# Substitutions in a minibinder against YfcL

A phenylalanine, with a tyrosine one helical turn away, marks the site studied here on the YfcL protein from Gallaecimonas. Every structure and binding outcome below is a model output rather than a measurement.

Target sequence, possibly one domain of the protein: MAYQQFLDNIQTQLDDLVVTGSDDDLFASGYLQGHVSLSAGQYELEETEPQVAELKVRVKASLNKAIEAGELNPQDQALVVGLWERVSQ

Starting binder, 88 residues: MTFEELKEEIEEIIEEARENPGDELELLKLKLRALEYLFEYTSEAFRAGAKNPDDPEVIAEFKERIKKYLDLDKIFSETFAEIKEENQ

Computed backbone of the complex, before any changes:
């Protein structure tokens, strides 16, 4: 899958949840969008040909760092991690 | 930071991109600066929610922050894409 197509697919899915989803979906989508966008921006600045597999590693690391810092309660952690696994297929 | 402070930072980045866009790498650096501000704004709300999970006033403030962030992020993304297209 091309790198940009992967990002566009994630963005489309998150946009749909913001419009149609619950408050939990709004919350998890907003949180995940921040981590994906920042990770992608940092990765793309490295002037290498971006790869989907490497972006997934970076996003997971970004989420894990925030979780280890206590940023999410267990319920929100489960929502965000589950959403990431769903949209990153 | 406050939402108004975030908005001011984002607007300054947009203005810099319009006035001095540079090449694609320079535009990406400007985009990254904006993404960092947007990310920090939402992270503060998430940390507060984790500390006060049962406080309805904290939860309501949290939802408002996320809605404001999503609105501003969308405006920024659309505006920045226009600037990038104009400099092709």
């Amino acid at each position: 899958m091309a790198y940009q197509q992967f990002l566009d697919n994630i963005q489309t899915q998150l946009d749909d949840l913001v419009v149609t989803g619950s408050d939990d979906d709004l919350f998890a989508s907003g949180y995940l969008q921040g981590h994906v966008s920042l990770s992608a921006g940092q990765y793309e600045l490295e002037e290498t040909e971006p790869q989907v597999a490497e972006l997934k590693v970076r996003v997971k690391a970004s989420l894990n760092k925030a979780i280890e810092a206590g940023e999410l309660n267990p319920q929100d952690q489960a929502l965000v991690v589950g959403l990431w696994e769903r949209v990153s297929q | 930071m406050t939402f108004e402070e975030l908005k001011e930072e984002i607007e300054e980045i947009i203005e810099e991109a319009r006035e001095n866009p540079g090449d694609e790498l320079e535009l990406l650096k400007l985009k990254l600066r904006a993404l960092e501000y947007l990310f920090e704004y939402t992270s503060e709300a998430f940390r507060a929610g984790a500390k006060n999970p049962d406080d309805p006033e904290v939860i309501a403030e949290f939802k408002e922050r996320i809605k404001k962030y999503l609105d501003l992020d969308k405006i920024f993304s659309e505006t920045f894409a226009e600037i990038k297209e104009e400099n092709q």

The binder's second helix runs from target Leu45 past Phe27 and Tyr31 to the loop carrying Glu71 and Leu72. Its third helix lies along the target's Val18 to Gly34 stretch. Each round alters the incumbent, the best design so far, which is initially the starting binder. Substituted residues always belong to the binder.

## Round 1

The variant combining Leu32 to Thr, Leu35 to Gly, Arg47 to Glu and Leu70 to Phe is predicted to perform far worse than the incumbent. On helix 2, Gly35 gives up packing against target Ser37, and Glu47 replaces a salt bridge to target Glu71 with like charges in proximity. Thr32 bonds to the target's Gly41 backbone and Phe70 broadens its packing, but these apparently cannot compensate.

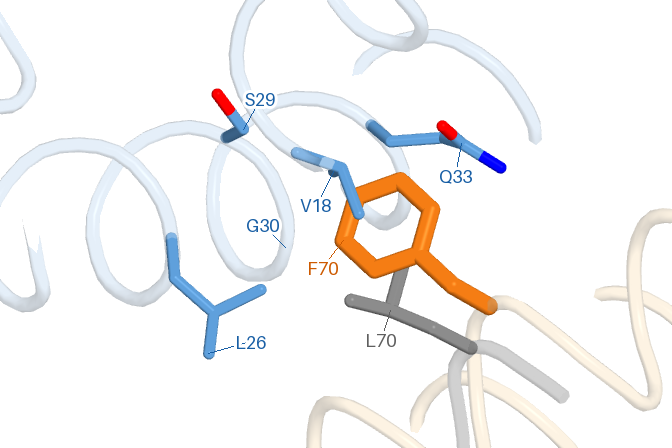
Leu70 to Phe near target Val18, Ser29, Gly30 and Gln33, with the old side chain gray, the new one orange and target residues blue. In every panel, a dashed line is a polar contact in that particular model; the text counts only contacts that most of the models share.

## Round 2

Leu25 to Gly, Leu35 to Ile, Glu36 to Arg and Tyr69 to His sharply reduce predicted affinity. The complex cannot be modelled reliably, so the new contacts are unknown. Previously, Leu35 rested on target Ser37 and Tyr69 bonded to the target's Gly34 backbone, while the other positions made only glancing contact.

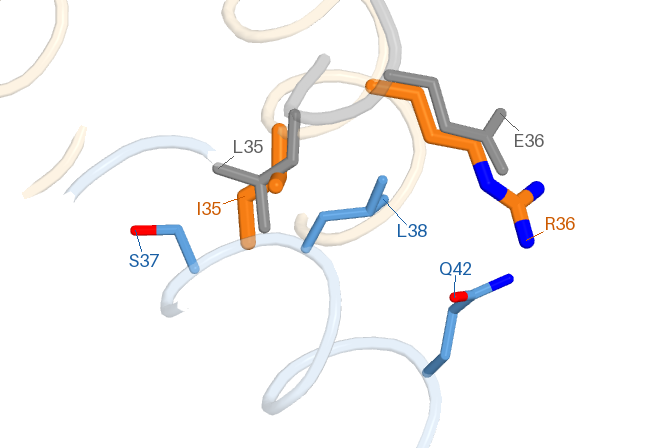
Leu35 to Ile and Glu36 to Arg, with target Ser37, Leu38 and Gln42.

## Round 3

The computed effect of Phe46 to Leu with Leu70 to Phe is roughly neutral. On helix 2, Leu46 keeps target Phe27 and Tyr31 but no longer reaches Leu72. On helix 3, Phe70 extends from target Val18 to Ser29, Gly30 and Gln33, while binder Tyr69 loses its backbone hydrogen bond. Gains and losses may cancel, and the incumbent stays.

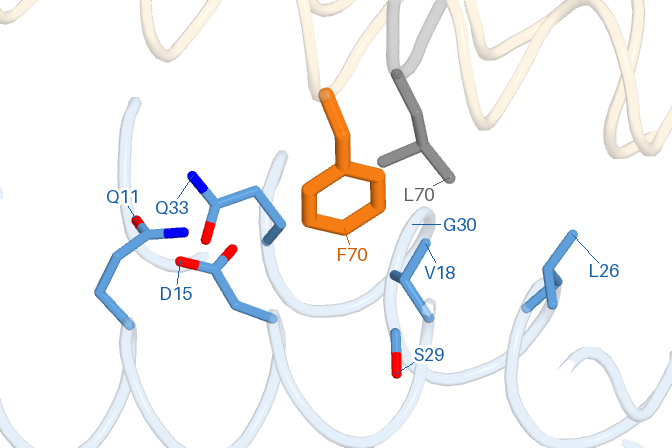
Leu70 to Phe among target residues including Val18, Ser29, Gly30 and Gln33.

## Round 4

Leu25 to Phe, Leu32 to Gln, Arg47 to Leu and Ile66 to Val render the binder less sticky in the model. Phe25 and Gln32 add contact with target Leu45, and Gln32 bonds to the target's Gln42 backbone. Leu47 forfeits the salt bridge, while Val66 still meets target Leu26. Burying a polar amide in place of leucine may be costly, but no substitution is isolated.

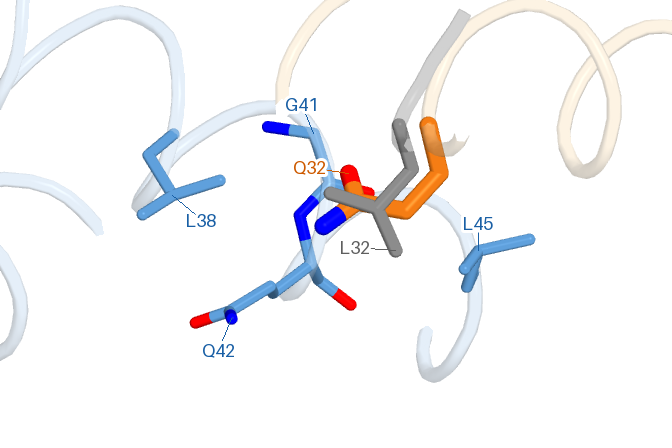
Leu32 to Gln beside target Leu38, Gly41, Gln42 and Leu45.

## Round 5

The Arg47 to Glu variant is predicted to perform on par with the incumbent and is not retained. The arginine pairs with target Glu71, whereas the glutamate makes no lasting contact. This salt bridge therefore seems dispensable, and the charge reversal alone is unlikely to explain round 1.

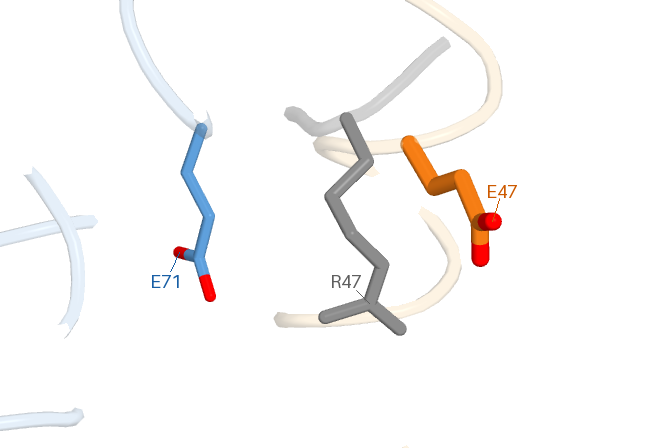
Arg47 to Glu opposite target Glu71.

## Round 6

Leu28 to Val with Arg47 to Ala reduces predicted affinity. Val28 still meets target Glu44 and Leu45, while Ala47 lets go of Glu71. Since round 5 tolerates losing that bridge, suspicion falls on valine, which is shorter and less suited to a helix, although neither substitution is tested alone.

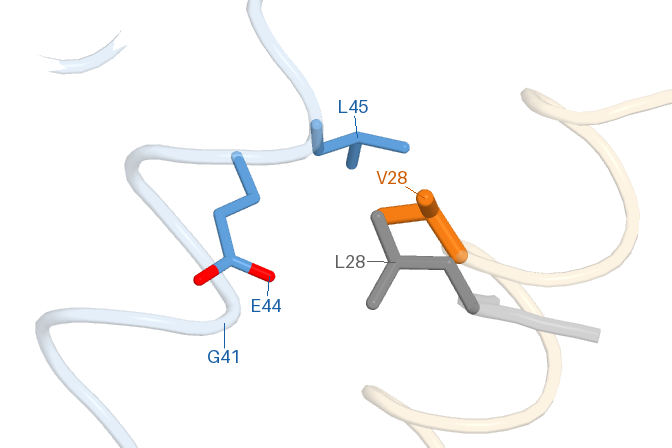
Leu28 to Val near target Gly41, Glu44 and Leu45.

## Round 7

The computed effect of Gly49 to Lys is a large improvement, and this variant becomes the incumbent. Glycine at this helix 2 position has no stable partner, whereas lysine forms a salt bridge with target Asp76. Binder Phe46 also gains contact with Asp76, although binder Lys63 loses its bridge to target Asp23. The new charge pair is the likely benefit, and replacing glycine may also steady the helix.

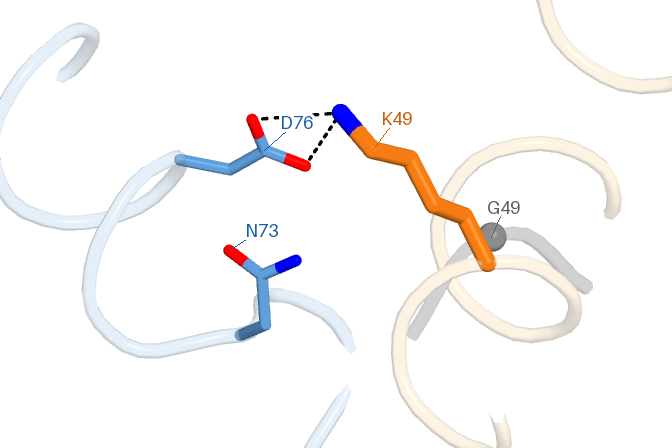
Gly49 to Lys with target Asn73 and Asp76.

## Round 8

Phe39 to His and Tyr69 to Phe make the binder stickier in the model, and both are carried forward. His39, on helix 2, preserves packing against target Gly34, His35 and Leu38, adds Tyr31, and hydrogen bonds to His35. Phe69, on helix 3, stays against target Gly30 but loses the hydroxyl that bonded to its backbone. A polar ring plausibly suits the target histidine, though the credit cannot be divided.

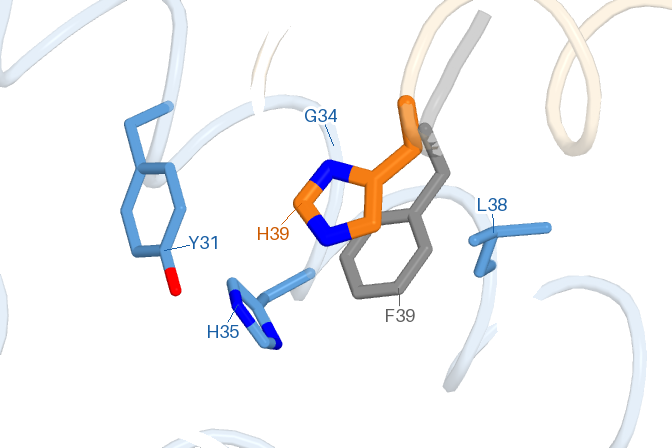
Phe39 to His among target Tyr31, Gly34, His35 and Leu38.

## Round 9

The variant with Leu32 to Phe, Thr42 to Phe, Arg47 to His and Lys49 to Leu is predicted to perform far worse than the incumbent. No dependable binding geometry emerges. These helix 2 substitutions remove the charges that paired with target Glu71 and Asp76, and may crowd the interface where Leu32 fitted against target Gly41 and Thr42 grazed target Tyr31.

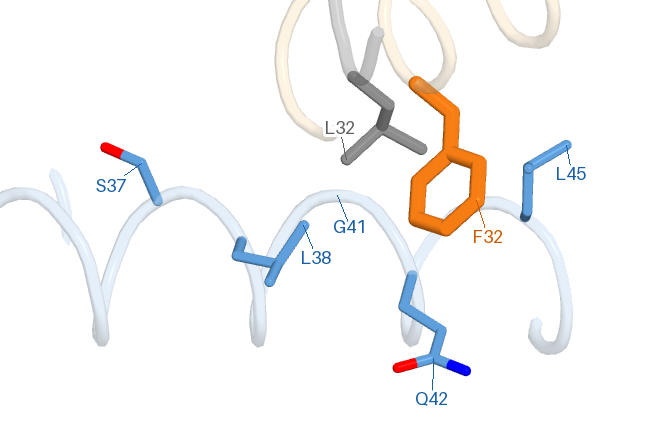
Leu32 to Phe near target Leu38, Gly41, Gln42 and Leu45.

## Round 10

Leu25 to Gln with Lys49 to Trp greatly reduces predicted affinity. Gln25 keeps contact with target Leu45 and bonds to its backbone. Trp49 lies against target Phe27 but cannot form the salt bridge with Asp76. Given round 7, that missing charge pair is the likelier cause.

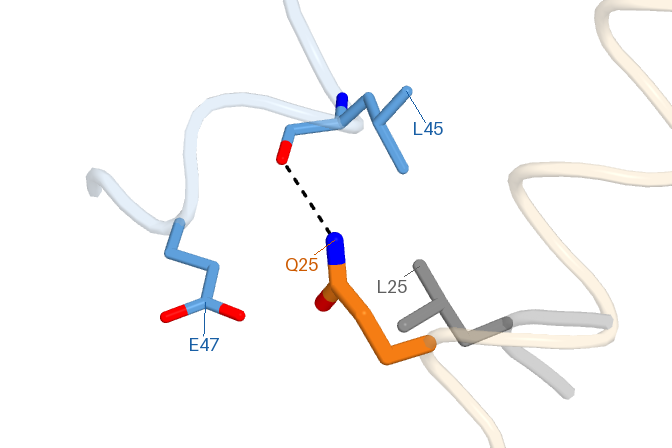
Leu25 to Gln beside target Leu45 and Glu47.

## Round 11

The computed effect of Leu25 to Val with Phe62 to Val is about neutral, leaving the incumbent in place. Val25 largely withdraws from target Leu45. On helix 3, Val62 still touches target Phe27, which binder Lys49 and Ile59 now reach as binder Ile66 and Lys67 lose it. Position 62 apparently does not need a ring.

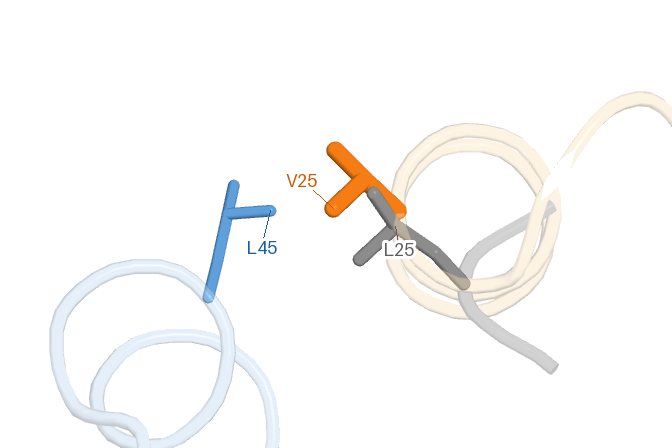
Leu25 to Val near target Leu45.

## Round 12

Glu36 to Ala, Ser43 to Gln, Arg47 to Phe and Ala50 to Glu leave the modelled binder far less sticky. Ala36 retreats from target Leu38, and positions 43 and 47 lose their hydrogen bond and salt bridge to target Glu71. Glu50 bonds to target Asn73 but brings negative charge close to Asp76. Both changes plausibly weaken the hold on this acidic region.

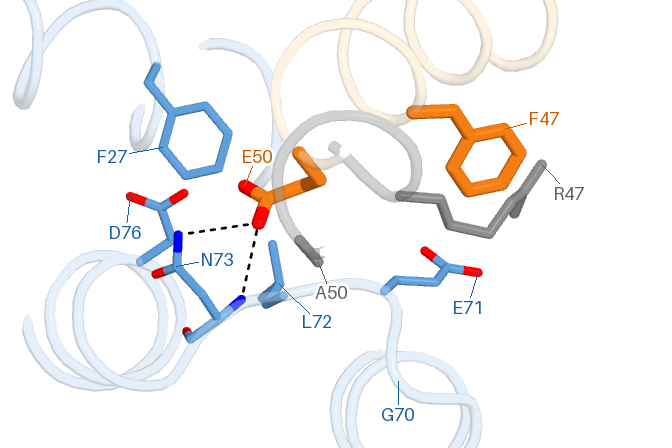
Ala50 to Glu and Arg47 to Phe near target Glu71, Leu72, Asn73 and Asp76.

## Round 13

The variant with Glu9 to Lys, Phe46 to Met, Phe62 to Ala and Lys67 to Leu is predicted to outperform the incumbent and replaces it. Position 9, on helix 1, remains outside the interface. Met46 keeps the phenylalanine's target partners, Phe27, Tyr31, Leu72 and Asp76, while Leu67 meets target Leu26 instead of Phe27. Ala62 still touches target Phe27, now joined by binder Lys49 and Ile59. Removing two bulky rings may let the helices settle around Phe27, but individual contributions are unresolved.

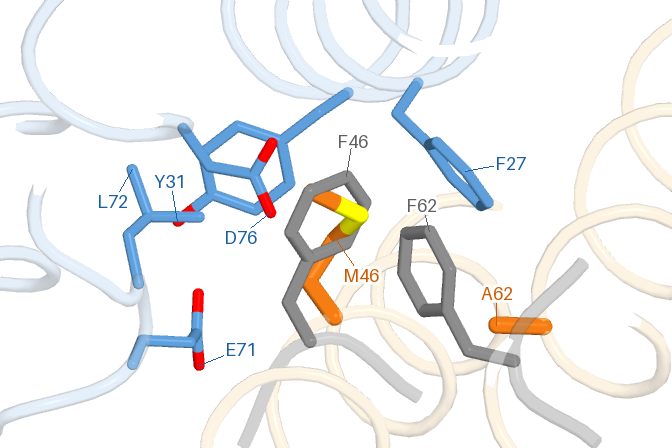
Phe46 to Met and Phe62 to Ala around target Phe27, Tyr31, Leu72 and Asp76.

## Round 14

Met46 to Phe with Ala62 to Lys reduces predicted affinity. Phe46 has the same partners as methionine, and Lys62 adds a salt bridge to target Asp76. However, binder Lys49 and Ile59 lose target Phe27, and binder Ser43 loses its bond to target Glu71. Renewed bulk around Phe27 may outweigh the extra charge pair.

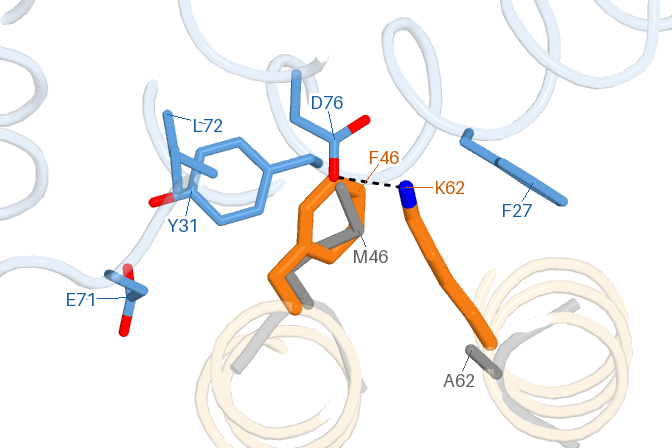
Met46 to Phe and Ala62 to Lys around target Phe27, Tyr31, Leu72 and Asp76.

## Round 15

The computed effect of Lys29 to Glu, Leu35 to Met, Lys49 to Val and Phe69 to Met is a reduction in binding. Glu29 slips off target Leu45, Met35 keeps target Ser37 and Leu38, and Met69 loses target Gln33. Val49 gives up both Phe27 packing and the Asp76 bridge on the target, again suggesting that lysine matters here.

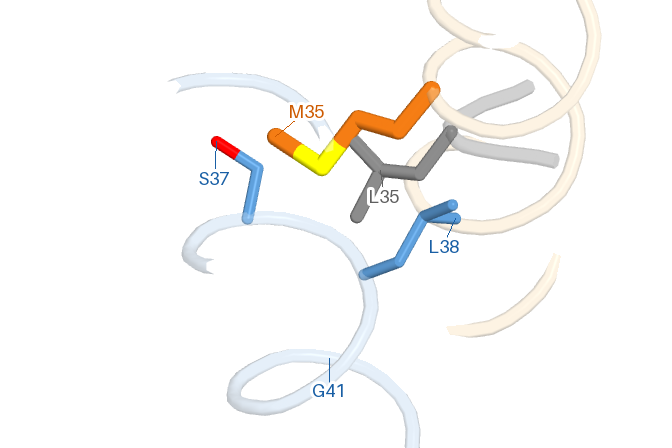
Leu35 to Met beside target Ser37, Leu38 and Gly41.

## Round 16

Ala62 to Asn and Lys63 to Leu leave the binder about as sticky in the model, so the incumbent stands. Both helix 3 positions maintain their packing, Asn62 against target Phe27 and Leu63 against target Asp23, Leu26 and Phe27. The lost salt bridge to Asp23 appears to matter little.

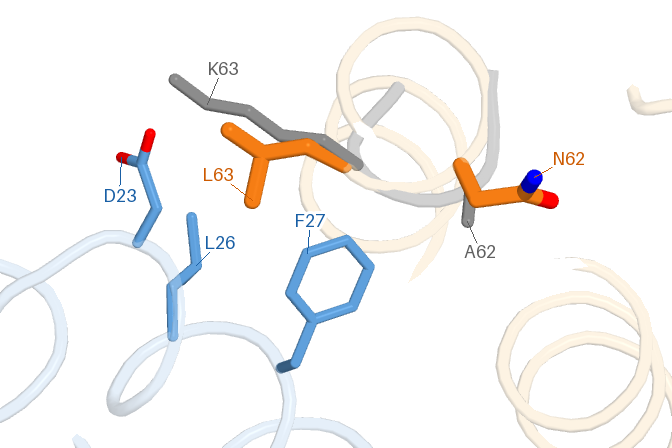
Lys63 to Leu and Ala62 to Asn with target Asp23, Leu26 and Phe27.

## Round 17

The variant with Ser43 to Tyr and Leu70 to Met is predicted to perform far worse than the incumbent. Tyr43 abandons target Glu71 for Tyr31, Gly34, His35 and Leu38, the surface occupied by binder His39, which loses its hydrogen bond. Met70 keeps target Val18 and adds Leu26. Competition between Tyr43 and His39 is the more plausible problem.

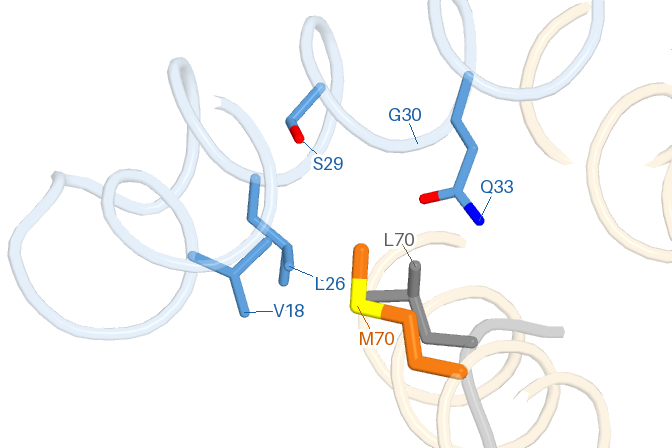
Leu70 to Met near target Val18, Leu26, Gly30 and Gln33.

## Round 18

Met46 to His with Arg47 to Asn strongly reduces predicted affinity. His46 bonds to the target's Phe27 backbone but loses Asp76, and Asn47 only brushes target Glu71. Binder His39 again loses its hydrogen bond. Because round 5 suggests that Arg47 is replaceable, a polar ring in the largely hydrophobic pocket is the likelier cause.

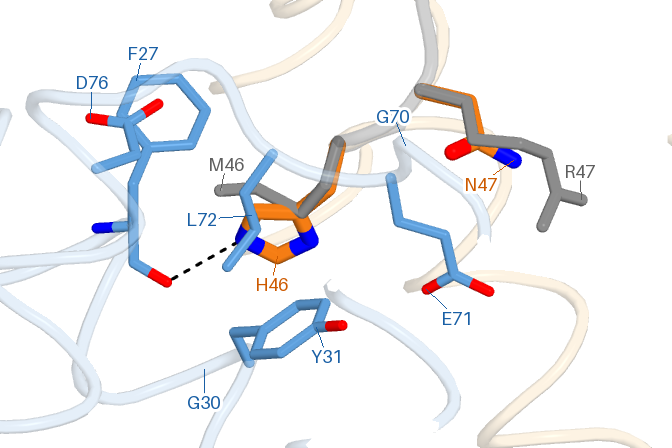
Met46 to His and Arg47 to Asn near target Phe27, Tyr31, Glu71 and Leu72.

## Round 19

The computed effect of Leu35 to Val, Ser43 to Asn, Ala62 to Ser and Ile66 to Val is weaker binding. Each position keeps its target partners, including the hydrogen bond from position 43 to Glu71, so direct contacts do not explain the result. Nearby, binder Glu36 and His39 lose target Leu38, hinting at looser packing.

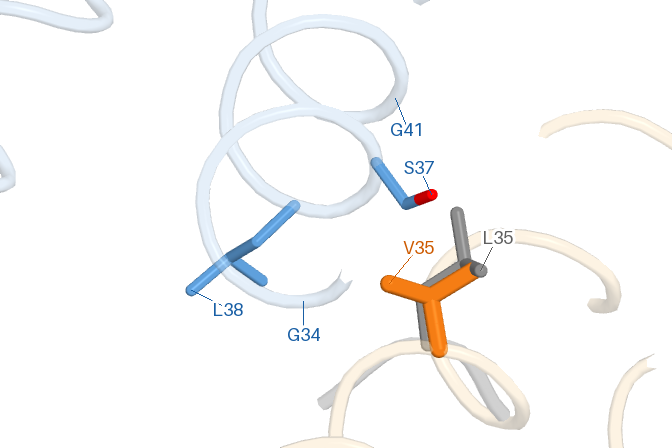
Leu35 to Val beside target Gly34, Ser37, Leu38 and Gly41.

## Final design and requirements of the site

The best design is the round 13 variant: MTFEELKEKIEEIIEEARENPGDELELLKLKLRALEYLHEYTSEAMRAKAKNPDDPEVIAEAKERILKFLDLDKIFSETFAEIKEENQ

It carries Glu9 to Lys, Phe39 to His, Phe46 to Met, Gly49 to Lys, Phe62 to Ala, Lys67 to Leu and Tyr69 to Phe. It is predicted to bind far better than the starting binder, with a confidently modelled interface.

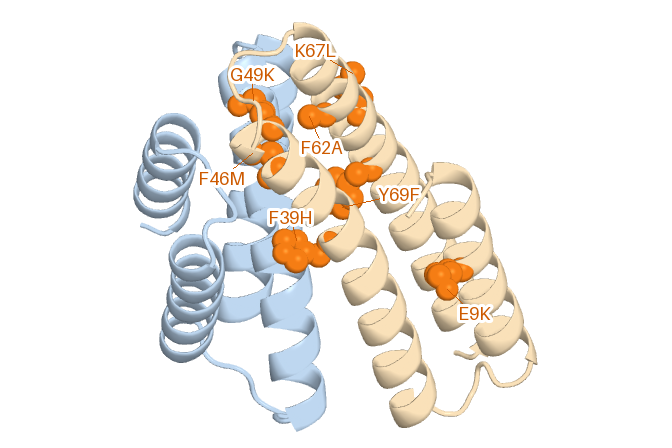
The final complex, with the target pale blue, the binder pale orange and side chains that differ from the start as orange spheres.

The predictions most clearly favor lysine at binder position 49, paired with target Asp76. The binder's salt bridges to target Glu71 and Asp23 seem less important. Around target Phe27, the favored combination is a flexible hydrophobic residue at 46 and a small one at 62, with aliphatic residues at 66 and 67 covering target Leu26.

On weaker evidence, the predictions favor histidine at 39 against target His35, phenylalanine at 69 over target Gly30, a compact hydrogen-bonding residue at 43, and leucines at 28, 32 and 35. They argue against uncharged replacements at 49, an acid at 50, a polar ring at 46 and a bulky one at 43, although each of these is seen only alongside other substitutions.